# Substitutions in an antibody Fv against a DUF4351 protein

The target was a DUF4351 domain-containing protein from Cyanobacteriota.

Target sequence: MASIMHWMEEGREKGKHEQAVAMILHQLPWKIGAVKPYLQEEIEALSLSALEDLSIALLKFSDSNDLELWLERTARKIPLSVS

Starting Fv, with heavy (HC) and light (LC) chains each numbered sequentially: VH: QVQLVQSGAEVKKPGASVKVSCKASGYTSTRYSINWMRQAPGQGLEWMGWIHVRYRNPKYADKFQGRVTFTLDTSISTAYMELSRLRSDDTAVYYCARRRESDGDAFGYWGQGTLVTVSS VL: DVVMTQSPLSLPVTLGQPASISCRSSQSLVDGDGDNQLHWYLQKPGQSPQLLIYKASNRDSGVPDRFSGSGSGTDFTLKISRVEAEDVGVYYCMQDLQSPPTFGQGTKLEIK

All structures and binding changes described here were predicted by computation, not observed in experiments.

## CDR-H1 and CDR-H2 against the acidic helices

Step 1 made the substitution HC N57Y. Asn57 had rested against target Ala45 and hydrogen-bonded to its backbone. The modelled interaction got stronger, and this variant became the template, the design on which further substitutions were made. Tyr57 gave up the hydrogen bond but reached target His17 and Glu44 as well as Ala45. The ring's broader packing probably outweighed that loss and another, the bond from HC Tyr55 to target Glu42.

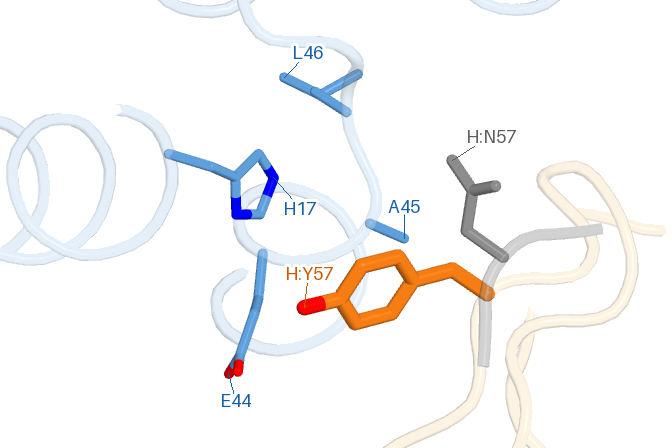
HC N57Y, with the old side chain in gray, the new one in orange, and target His17, Glu44, Ala45 and Leu46 in blue. Dashes in these pictures mark polar contacts in a single prediction; the text counts only contacts that most of the models share.

Step 2 combined HC R31W + HC Y57S. Arg31 had formed salt bridges with target Glu42 and Glu68 and lain against Leu71, Glu72 and Ala75, while Tyr57 covered target His17, Glu44 and Ala45. The modelled interface deteriorated sharply. Trp31 touched only target Arg76, and Ser57 made just the contacts that asparagine had. Losing charge pairing at one site and aromatic packing at the other could both have contributed.

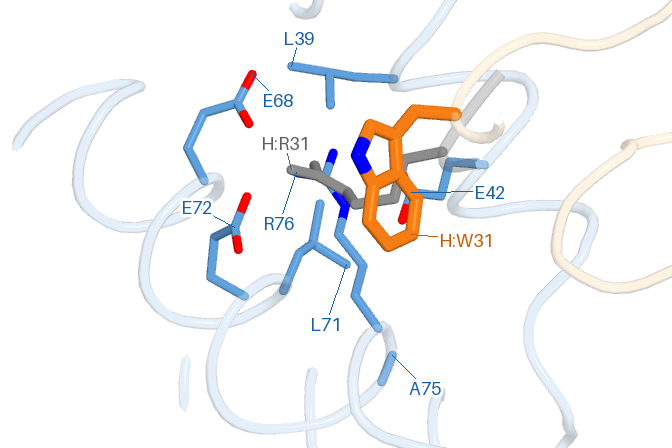
HC R31W, shown with target Glu42, Glu68, Leu71, Glu72, Ala75 and Arg76.

Step 3 introduced HC N35D + HC R56P. Asn35 had only grazed target Glu41, and Arg56 had hydrogen-bonded to the backbone of target Ser83. The pair was predicted to be strongly deleterious. Asp35 placed a negative charge near target Glu41, while Pro56 lost the hydrogen bond and settled against target Ser47. Repulsion was a likely cause, although proline may also have constrained the loop unfavorably.

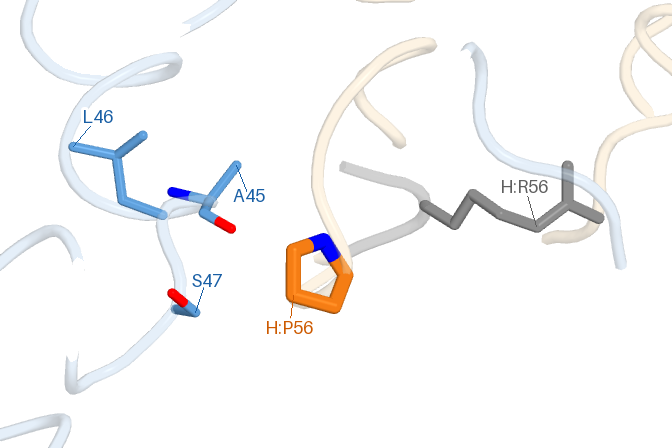
HC R56P near target Ala45, Leu46 and Ser47, with the old binder superimposed on the new pose.

Step 4 tested HC H52K + HC E101I. His52 had sat against target Glu42 and Ala45, and Glu101 against target Tyr38. The substitutions were expected to hurt considerably. The variant could not be placed reliably on the target, leaving no contacts to explain the result.

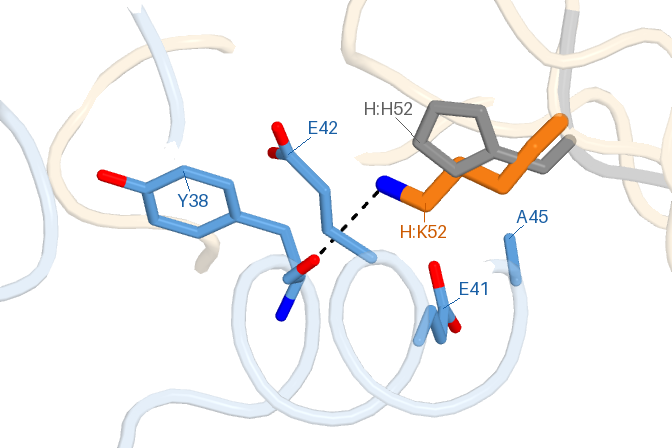
HC H52K, shown with target Tyr38, Glu41, Glu42 and Ala45.

In step 5, HC K59R replaced a lysine that leaned on target Glu44 and formed a salt bridge with it. The substitution was predicted to be about neutral, and the template kept Lys59. Arginine preserved both interactions, and HC Tyr57 added a hydrogen bond to the same glutamate. Either long, positive side chain apparently served here.

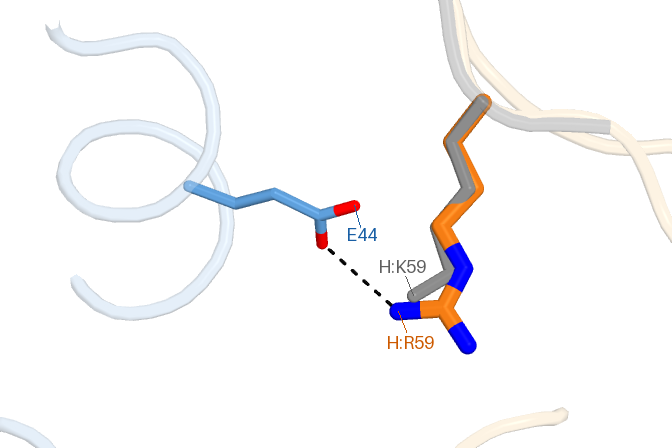
HC K59R beside target Glu44.

Step 6 paired HC H52N + HC Y55W. Both old residues had touched target Glu42 and Ala45, and Tyr55 also contacted target Leu46, Ala75 and Ile78, with a hydrogen bond to the Ala75 backbone. The modelled interaction got much weaker. Both new residues hydrogen-bonded to target Glu42, and HC Arg54 gained salt bridges to Glu42 and Glu72. However, Trp55 lacked the backbone bond, and HC Arg31 lost its hold on target Glu42 and Leu71. The new interactions may have displaced more valuable ones.

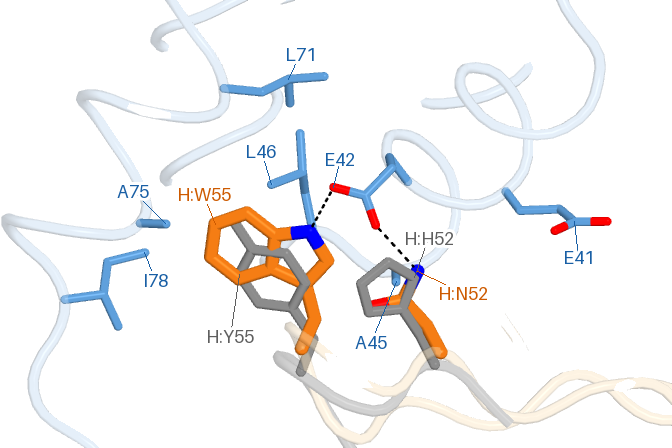
HC H52N + HC Y55W, shown with target Glu42, Ala45, Leu46, Ala75 and Ile78.

Step 7 made HC R31L alone, replacing the arginine that bridged target Glu42 and Glu68. This was predicted to diminish binding greatly. Leu31 retained contact only with target Ala75, suggesting that a shorter, hydrophobic side chain was a poor match for this cluster of glutamates.

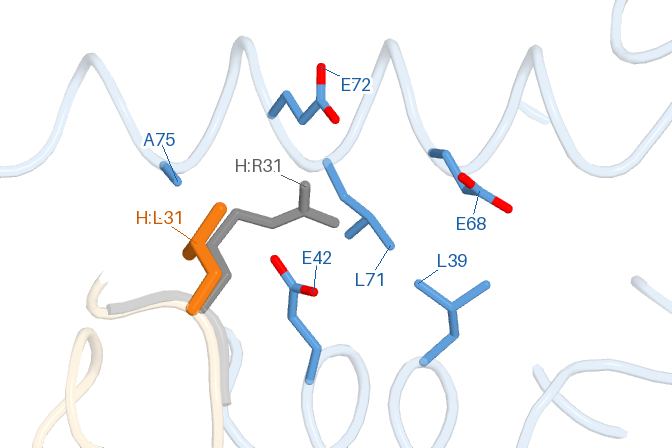
HC R31L, shown with target Glu42, Glu68, Leu71, Glu72 and Ala75.

Step 8, HC R31K, exchanged the same bridging arginine for another positive residue. The modelled interaction got weaker, though less so than with leucine. Lys31 lay against target Tyr38 and formed neither salt bridge, while HC Arg54 paired with target Glu42. Charge alone seemed insufficient: arginine's reach and broad guanidinium group were probably needed to engage both glutamates.

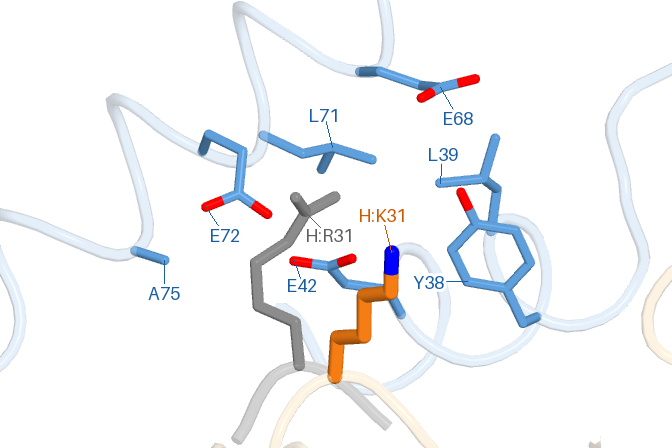
HC R31K, shown with target Tyr38, Glu42, Glu68 and Glu72.

## The surface around target Glu41

Step 9 altered CDR-H3 with HC R99N + HC D105E. Both old residues had contacted target Pro37 and Tyr38, and Arg99 also formed a salt bridge with target Glu41. The combination was predicted to be highly deleterious. No dependable arrangement of the complex emerged, so removal of the positive partner for Glu41 remained only a plausible explanation.

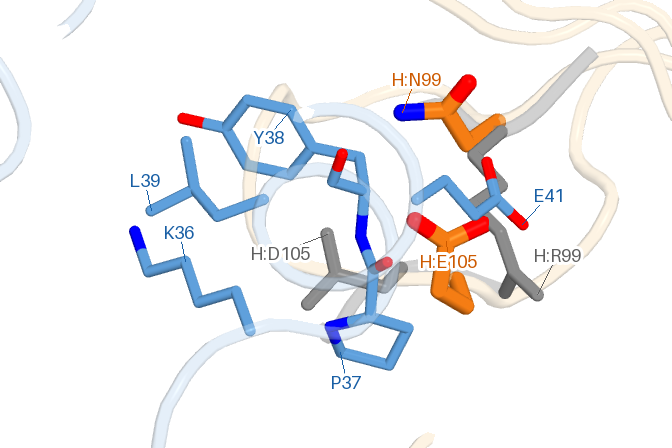
HC R99N + HC D105E superimposed on the template's pose, with target Lys36, Pro37, Tyr38 and Glu41.

Step 10 involved both chains, with HC W50Y + LC D31L. Trp50 had lain across target Glu41 and Glu44, and Asp31 had touched target Ala34. The modelled interface deteriorated. Tyr50 hydrogen-bonded to target Glu44 and the Glu41 backbone but packed only against Glu41. LC Leu31 still touched target Ala34, although LC Asp33 lost its bond to that residue's backbone. Either the smaller ring or the disturbed LC loop could have been responsible.

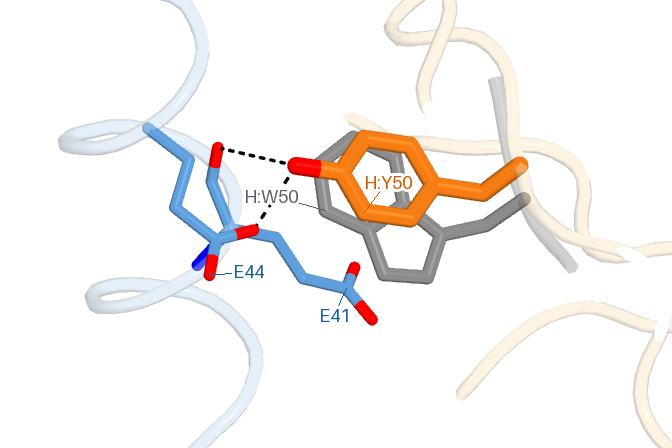
HC W50Y beside target Glu41 and Glu44.

Step 11 tested HC H52R + HC R99W. His52 had contacted target Glu42 and Ala45, while Arg99 spanned target Pro37, Tyr38 and Glu41. Together they were predicted to diminish binding severely. The variant's position on the target was too uncertain to assign contacts. Crowding at HC position 52 and loss of the Arg99 salt bridge were both possible causes.

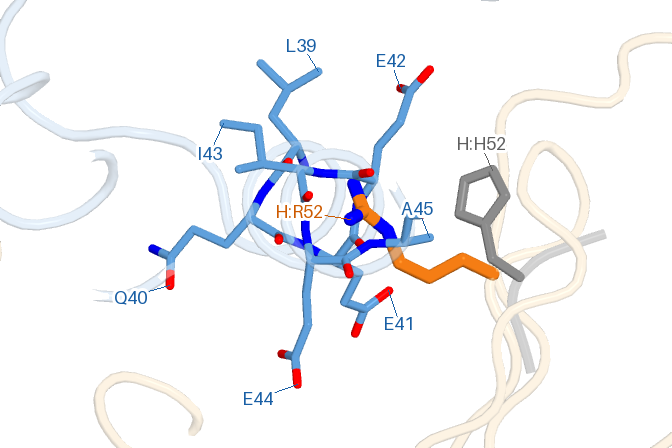
HC H52R superimposed on the template's pose, with target Glu41, Glu42, Glu44 and Ala45.

In step 12, HC W50N alone replaced the tryptophan covering target Glu41 and Glu44. The modelled interaction got far weaker. Asn50 scarcely reached Glu41, and its neighbors rearranged: HC Ser33 lost its hydrogen bond to that glutamate while HC Asn35 gained one. The large ring probably supplied packing that a small polar side chain could not.

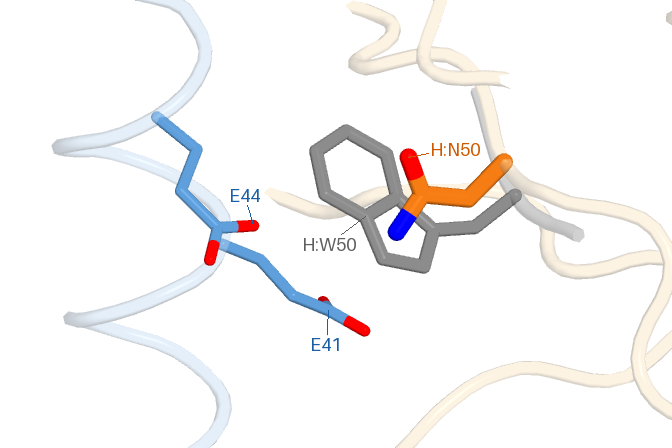
HC W50N, shown with target Glu41 and Glu44.

Step 13 combined HC H52K + LC L97V. His52 had rested on target Glu42 and Ala45, whereas Leu97 had no consistent target contact. This pair was expected to hurt badly, and it gave no trustworthy pose to interpret. Every variant with lysine or arginine at HC position 52 had behaved this way, hinting that long, positive side chains fitted poorly there, though none was tested alone.

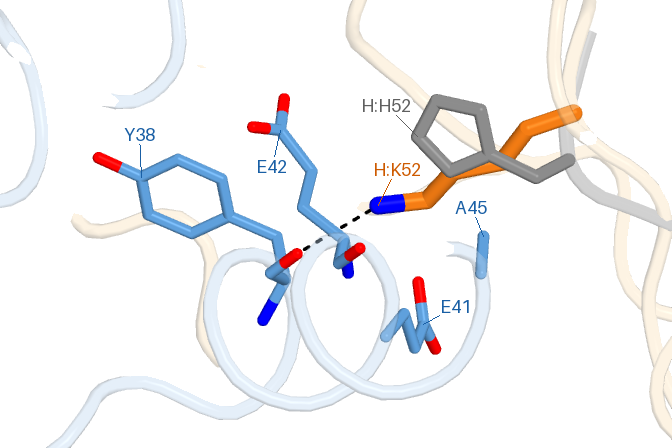
HC H52K with target Tyr38, Glu41, Glu42 and Ala45.

## The edges near target His17 and Ala34

Step 14 introduced HC W50Y + HC Y57L. Trp50 had covered target Glu41 and Glu44, and Tyr57 had met target His17, Glu44 and Ala45. The pair was predicted to be deleterious. Tyr50 made the same hydrogen bonds as in step 10, and Leu57 kept target His17 and Ala45, but neither packed against Glu44. HC Arg31 also lost its salt bridge to target Glu68. New polar contacts apparently did not make up for these losses.

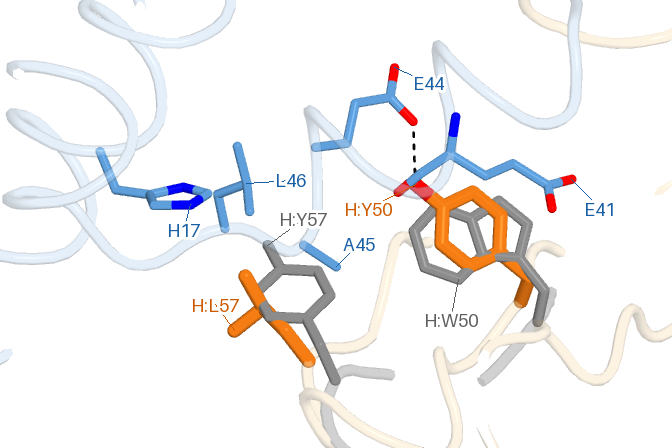
HC W50Y + HC Y57L, shown with target His17, Glu41, Glu44 and Ala45.

Step 15 made HC D105I + LC G32F. Asp105 had lain against target Pro37 and Tyr38, and Gly32 had only brushed target Ala34. The modelled interface improved, and both substitutions entered the template. Phe32 spread across target Pro29, Trp30, Gly33 and Ala34. Ile105 made only marginal contact with target Pro37, but its neighbor HC Gly104 gained a backbone-to-backbone hydrogen bond with target Tyr38. Covering a largely nonpolar patch with a ring and adding this bond could both have helped, and their contributions were not separated.

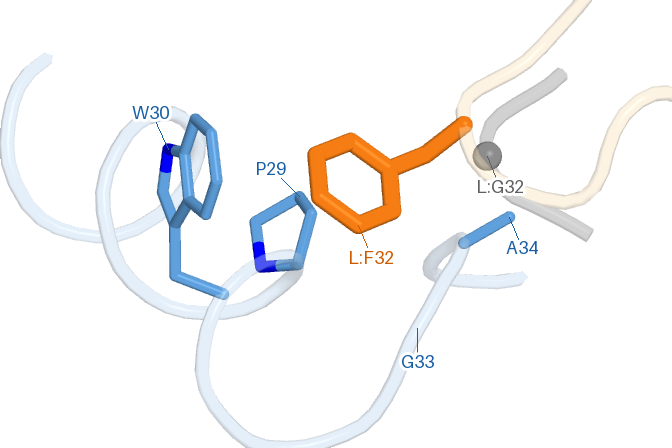
LC G32F beside target Pro29, Trp30, Gly33 and Ala34.

## The whole interface

The best design carried HC N57Y + HC D105I + LC G32F. Its modelled interaction was far stronger than that of the starting Fv, and its interface was predicted with confidence.

Final sequence: VH: QVQLVQSGAEVKKPGASVKVSCKASGYTSTRYSINWMRQAPGQGLEWMGWIHVRYRYPKYADKFQGRVTFTLDTSISTAYMELSRLRSDDTAVYYCARRRESDGIAFGYWGQGTLVTVSS VL: DVVMTQSPLSLPVTLGQPASISCRSSQSLVDFDGDNQLHWYLQKPGQSPQLLIYKASNRDSGVPDRFSGSGSGTDFTLKISRVEAEDVGVYYCMQDLQSPPTFGQGTKLEIK

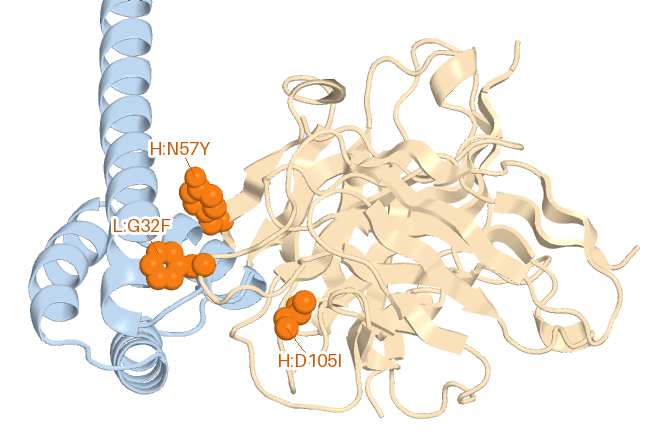
The final complex, with the target in pale blue, the binder in pale orange, and side chains that differ from the start as orange spheres.

The predictions favored positive side chains placed precisely against the target's glutamates: HC Arg31 for Glu42, Glu68 and Glu72, HC Arg99 for Glu41, and lysine or arginine at HC position 59 for Glu44. They also favored aromatic packing along the helices by HC Trp50 and Tyr57. HC His52 and Tyr55 appeared worth keeping, although they, like Arg99, were changed only in paired substitutions. LC Phe32, against the target patch from Pro29 to Ala34, was favored together with HC Ile105.

The clearest things to avoid were replacing HC Arg31, even with lysine, and shrinking HC Trp50. Paired substitutions also argued against long, positive residues at HC position 52 and against HC Asp35 combined with Pro56. Extra hydrogen bonds were not expected to help when they came at the cost of the Arg31 salt bridges or broad aromatic packing.